Redesigning a minibinder against a DNA alkylation repair enzyme

The target is a DNA alkylation repair enzyme from an Acidobacteriota bacterium.

Target sequence: MVAERRLGASVPDMRKIAKELGRDHKLALELWKKGIPEARILAAMIDEPEKLTEKQMEDWVKDINSWDICDQVCANLFEKNAFAWKKILDWSEREEEFVKRTAFALIACLAWHDKEAEDEKFIKLFPVIRRGAADERNFVKKAVNINLTQPKDTSAEKFKNLRSTNACRLF

Starting binder: SLGTVMLLYIVRDVLLARKNPSPEAAKKQRAVMRKELRKEANRLVEEAGPDDPEAEKREKKRRVDIYLDMLREVDEAEEAAAAAQ

Computed backbone of the complex, before any changes:
Amino acid sequence: MVAERRLGASVPDMRKIAKELGRDHKLALELWKKGIPEARILAAMIDEPEKLTEKQMEDWVKDINSWDICDQVCANLFEKNAFAWKKILDWSEREEEFVKRTAFALIACLAWHDKEAEDEKFIKLFPVIRRGAADERNFVKKAVNINLTQPKDTSAEKFKNLRSTNACRLF
Amino acid sequence: SLGTVMLLYIVRDVLLARKNPSPEAAKKQRAVMRKELRKEANRLVEEAGPDDPEAEKREKKRRVDIYLDMLREVDEAEEAAAAAQ
Repeated sequence: MVAERRLGASVPDMRKIAKELGRDHKLALELWKKGIPEARILAAMIDEPEKLTEKQMEDWVKDINSWDICDQVCANLFEKNAFAWKKILDWSEREEEFVKRTAFALIACLAWHDKEAEDEKFIKLFPVIRRGAADERNFVKKAVNINLTQPKDTSAEKFKNLRSTNACRLF
Repeated sequence: SLGTVMLLYIVRDVLLARKNPSPEAAKKQRAVMRKELRKEANRLVEEAGPDDPEAEKREKKRRVDIYLDMLREVDEAEEAAAAAQ
């Protein structure tokens, strides 16, 4: 992979900057346009999830070209927007490698963070995860595996409960 | 950290752009800010590693040059896009 244009700012420092800036949707849009990884992560930290449109989600997911931007954008922004579940279904079938990867990163984020979502929503995603497991592209395969292997201390209670059912045949 | 200072430069640049400066004024402001950023980044390299080997300090300074070149390229691309408007 070609070396990415990175500034080297740490995530904790980005969070400090985000806290000082506060929530600012217009600023988030302008930061994203800079095309620099840390500015895009910061944009996701300061954006206002309620103002996020489907068009913005499509534009931003097509710009994602690394796993760390993908994960931060999902955790800080996409998972907090009501369209997240709809986009998982759409993006999991896309040809663009990082768009499809984002679908599975987003599933993992919701599984870990959305304590209020019904188990049925996650059960409906098992066929999606199973179909994704056939993808041999490295970044997609790794994101799907997060959902299958349940990382240490990050396994969502909802995925643990769902794995105890017969719906999880991807073993 | 060096990356944090450079990220703050980008934030400041975006905030200043909200004032809708002329293309020429924006270009001058960015040039001044990059010069100030280089000075601050070099100072941080010297302060952050008083016990660092000279080779490590030299490598950090090389990284500063790489990062400033990257920021200049981003600025020049935006200035070209604005001129095409």

Every structure and binding outcome described here comes from prediction, and none has been measured.

What happens when the starting binder, our first parent, takes S1->T, L7->I and L8->M? Its S1 grazes the target, while in helix 1 its L7 nestles among target L7, I17, E38, A39 and L42, and its L8 meets target I17. The design is predicted to bind far worse and is dropped. No reliable pose emerges; branched isoleucine may fit the pocket poorly, but no single change can be blamed.

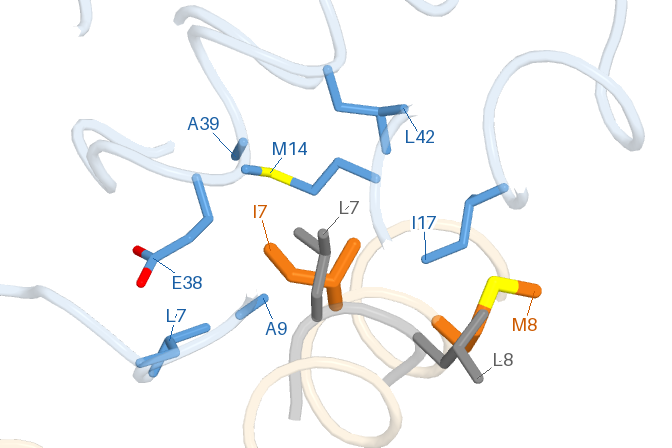
L7->I and L8->M near target L7, I17, E38, A39 and L42, with old side chains gray, new ones orange and target residues blue. The close-ups each come from a single predicted structure, whose polar contacts are dashed; a bond that most other predictions lack is treated as absent in the text.

How does the same parent respond to K39->P in helix 2, with E73->K and V74->A in helix 3? Only E73 reaches the target, brushing R5. This is a poorer predicted binder, so the parent stays. Its placement is uncertain, and repulsion between the new lysine and target R5 is only a guess.

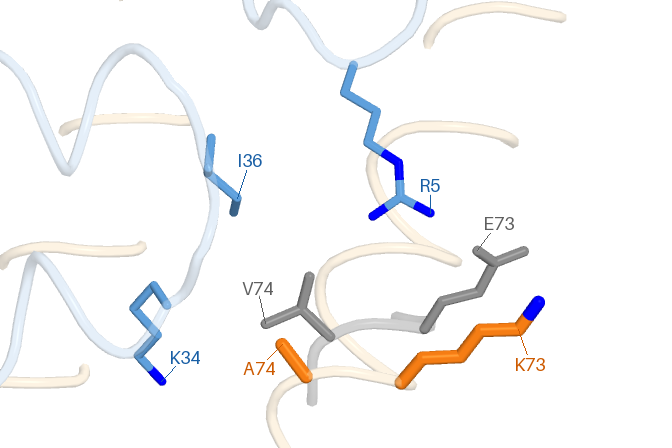
V74->A and E73->K with target R5, K34 and I36.

What if K39->P comes with L8->R and V74->S? Binder L8 rests on target I17, and the other two have no lasting partner. The calculation favors this design, which becomes the parent. R8 still lies against I17 and adds a salt bridge to target E20, while S74 grazes target K34. Arginine's long stem and charged tip plausibly suit this border between nonpolar and polar surface, though the three changes share the credit.

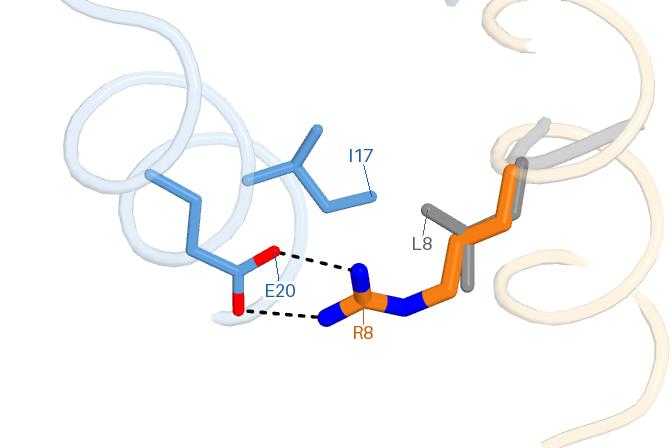
L8->R with target I17 and E20.

Does removing a hydroxyl from helix 3, through Y67->F, matter? Binder Y67 has no consistent contact with the target. The change is predicted to be strongly beneficial and is carried forward. F67 lightly touches target L7, and binder I10 regains a contact with target I36. Phenylalanine may sit more easily beside this hydrophobic patch, although such modest contacts hardly explain so large a gain.

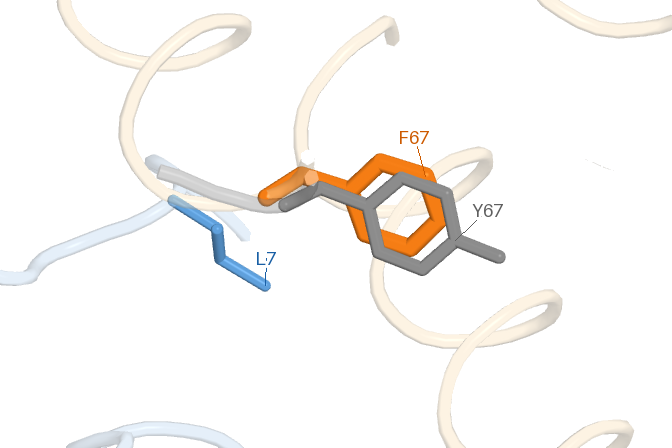
Y67->F with target L7.

What about trimming its neighbor with I66->V? Binder I66 leans against target R5. Predicted binding is far worse, and the parent is kept. Valine still reaches R5, and binder M70 even gains contact with target I36. The extra carbon of isoleucine may give a snugger fit, but the contacts leave the penalty unexplained.

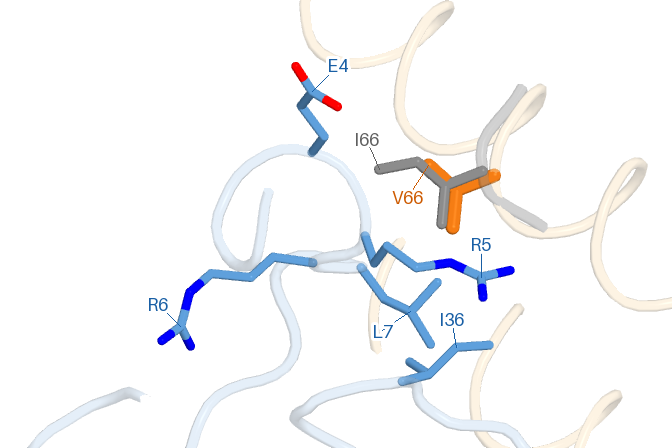
I66->V with target E4, R5, R6, L7 and I36.

How does I66->V fare alongside K28->A in helix 2 and E56->L in helix 3? Of these binder residues, only I66 engages the target, at R5. The calculation strongly disfavors the combination, and it is set aside. V66 keeps that contact, and A28 and L56 find no partner. Given its effect alone, valine is the likeliest cause.

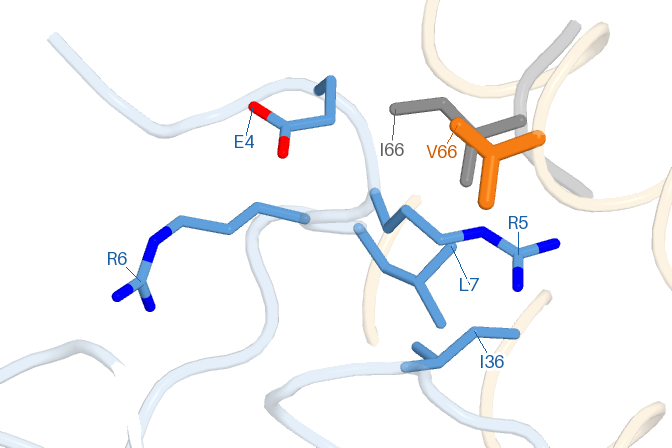
I66->V near target R5, L7 and I36.

And if I66->V is joined by D13->Y and E59->S? Binder D13 in helix 1 forms a salt bridge with target K34, I66 meets target R5, and E59 in helix 3 has no regular partner. Again the design is a much poorer predicted binder, leaving the parent in place. Y13 lies against K34 without the charge pairing, and V66 still meets R5. Valine could account for the loss, so we learn little about tyrosine.

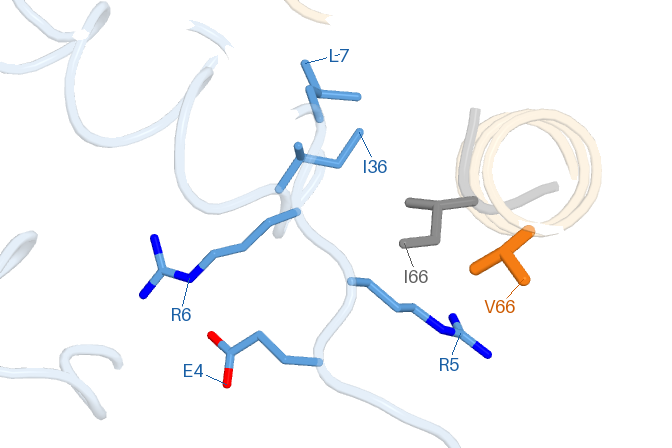
I66->V beside target residues E4 to L7 and I36.

What does a lone charge reversal, K27->E, do? Binder K27 sits in helix 2 without any sustained target contact. The change is predicted to be strongly deleterious and is discarded. E27 finds no partner either, but binder I66 loses its hold on target R5. An indirect shift of the helices is possible, though the cause is unclear.

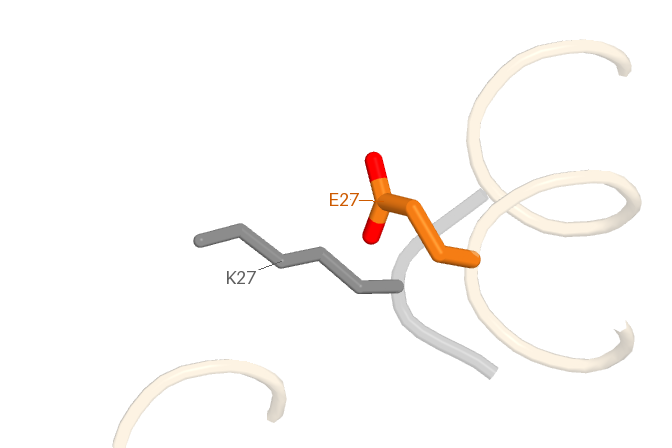
K27->E, with no target residue near enough to draw.

What follows from N42->D in helix 2, D51->E in a loop and I66->D? Only I66 touches the target, again at R5. The design is predicted to bind worse, and the parent stands. None of the new residues holds a contact, and the salt bridge from binder E73 to target R5 disappears. Aspartate might seem a natural partner for arginine, but this spot appears to prefer a larger nonpolar side chain.

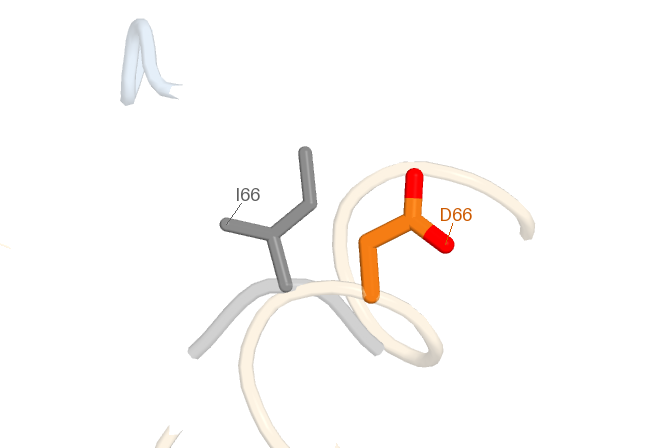
I66->D, with the old binder laid onto the new pose and no target residue near enough to draw.

How do R8->M, L15->V and R63->K work together? Binder R8 contacts target I17 and E20, L15 in helix 1 meets target L27, and R63 in helix 3 lies along target L7 and G8. This set is heavily disfavored by the calculation and is not kept. M8 retains I17 but loses the salt bridge, V15 retains L27, and K63 hydrogen-bonds to the backbone of target L7. A nonpolar residue beside E20 may contribute, but the effects cannot be separated.

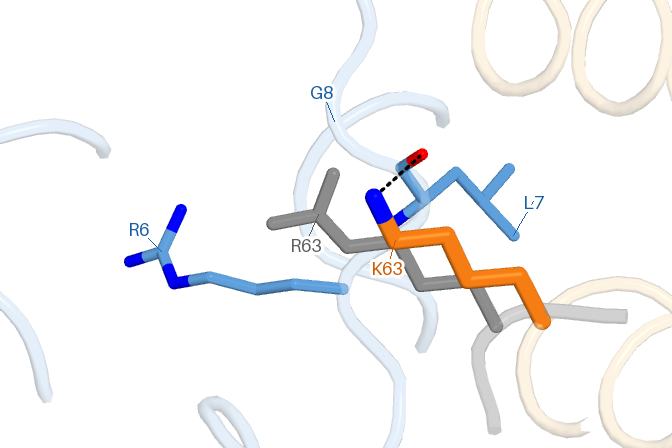
R63->K with target R6, L7 and G8.

What would you expect from I10->A, P23->S and K60->M, one in each helix? Binder I10 rests against target I36, while P23 and K60 make no persistent contact. The design is predicted to bind better and becomes the parent. A10 just brushes target L31, S23 and M60 stay off the target, and binder L7 picks up target L7. A smaller residue may let helix 1 settle differently, or losing proline may help helix 2; neither idea is tested alone.

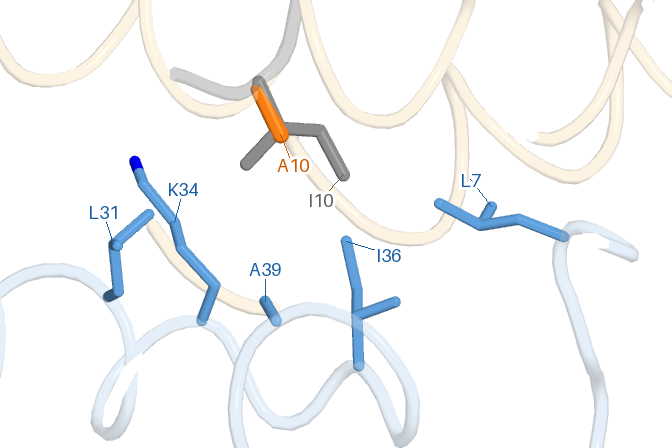
I10->A with target L7, L31, K34, I36 and A39.

What if this parent returns to the original leucine through R8->L? Binder R8 lies on target I17 and pairs with target E20. The reversal gives a far poorer predicted binder, so arginine stays. Leucine keeps the I17 contact but offers nothing to E20, suggesting that either charge or polarity matters here.

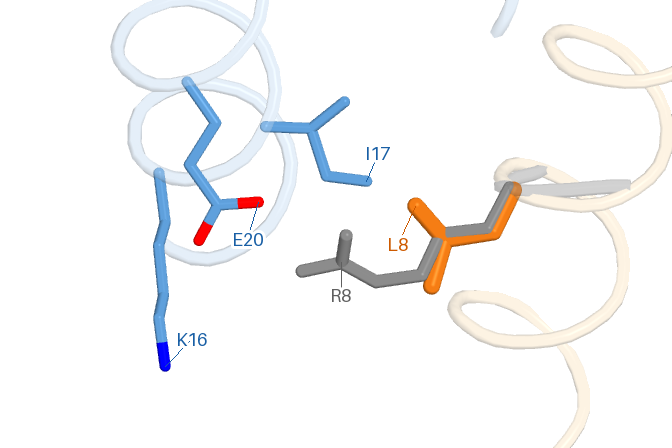
R8->L with target K16, I17 and E20.

How does R8->N compare, replacing the same arginine beside target I17 and E20? It is predicted to be about neutral, and the parent is retained. Asparagine touches I17 without a salt bridge to E20, while binder D75 gains one with target K34. The E20 bridge therefore looks dispensable. Polarity may be what position 8 needs, although the new pairing elsewhere could be compensating.

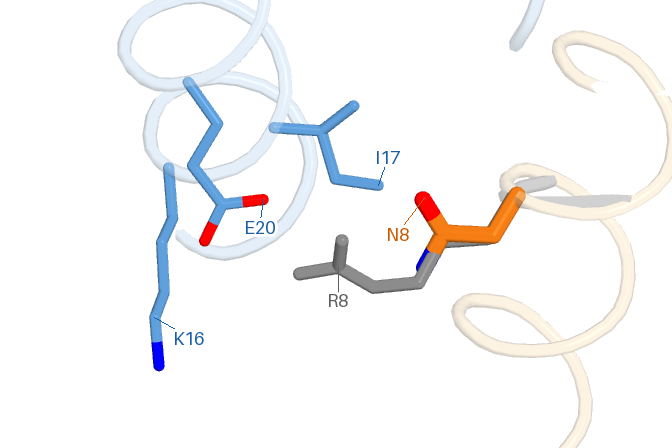
R8->N with target K16, I17 and E20.

What comes of V11->Y, D69->S and D75->E? Binder V11 in helix 1 sits against target L21 and L31, while D69 and D75 in helix 3 skim target R5 and K34, respectively. Predicted binding hardly moves, and the parent remains. Y11 keeps both leucines and reaches target I17, while S69 and E75 lose touch. The hydrophobic patch seems to have room for a ring, with no net benefit in this combination.

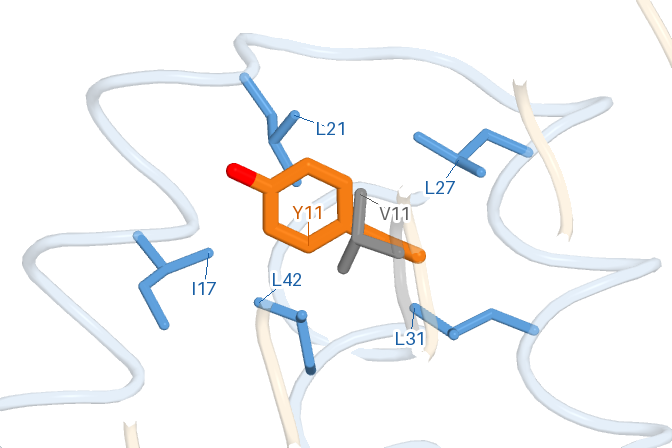
V11->Y with target I17, L21, L27, L31 and L42.

Where do D13->G, R18->A and E78->N lead? In helix 1, binder D13 pairs with target K34, and R18 pairs with target E30 while pressing near the like-charged target K26. Binder E78 in helix 3 grazes target K33. The calculation shows no clear preference, so the parent is unchanged. N78 still grazes K33, but both salt bridges vanish, as binder V14 and L15 gain target L31 and L27, respectively. Exposed salt bridges may be worth little here, or the added packing and relief from repulsion may offset their loss.

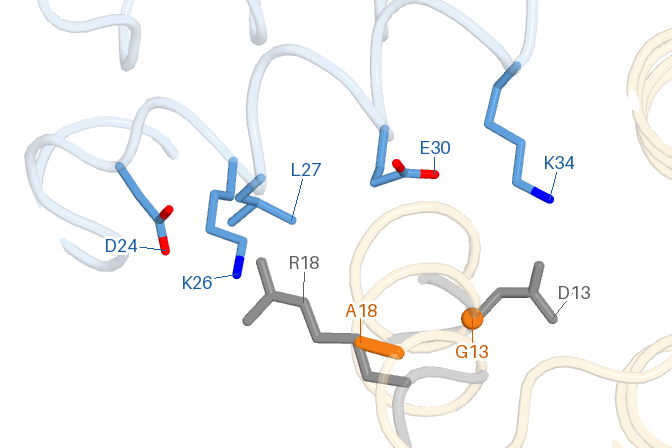
R18->A and D13->G with target D24, K26, L27, E30 and K34.

The best design overall carries L8->R, I10->A, P23->S, K39->P, K60->M, Y67->F and V74->S. It is predicted to bind far better than the start, with a confidently modelled interface.

Final binder: SLGTVMLRYAVRDVLLARKNPSSEAAKKQRAVMRKELRPEANRLVEEAGPDDPEAEKREMKRRVDIFLDMLRESDEAEEAAAAAQ

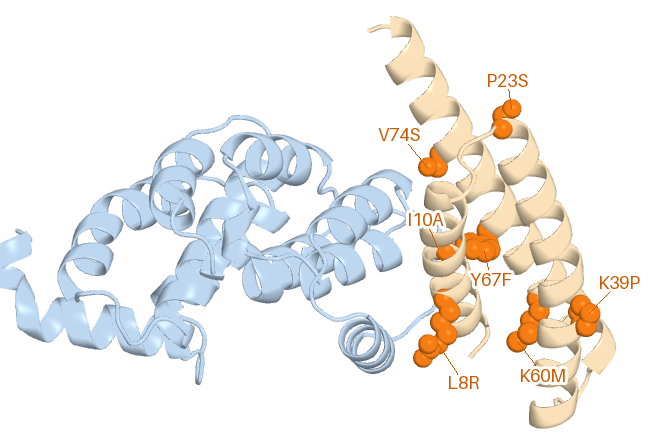
The whole final complex, with the target pale blue, the binder pale orange and side chains that differ from the start as orange spheres.

The predictions favor a binder that lays nonpolar side chains from helix 1 along the target's hydrophobic surface. Binder L7 fills the pocket of target L7, I17, E38, A39 and L42, binder V11 covers target L21 and L31, and binder V14 meets target L27, E30 and K34. Position 11 appears to accept a ring, and position 10 can be small. At the edge, binder T4 hydrogen-bonds to target D13, and position 8 does best with a polar residue, arginine or asparagine.

On helix 3, they favor isoleucine at 66 against target R5 and phenylalanine at 67 against target L7 and I36. Binder M70 and E73 also engage target R5, and binder S74 hydrogen-bonds to the backbone of target K33. The salt bridges from binder positions 13 and 18 seem negotiable. The clearest things to avoid, each predicted to be costly in a single-residue comparison, are leucine at 8, valine at 66, tyrosine at 67 and glutamate at 27, even though that last position lies outside the interface.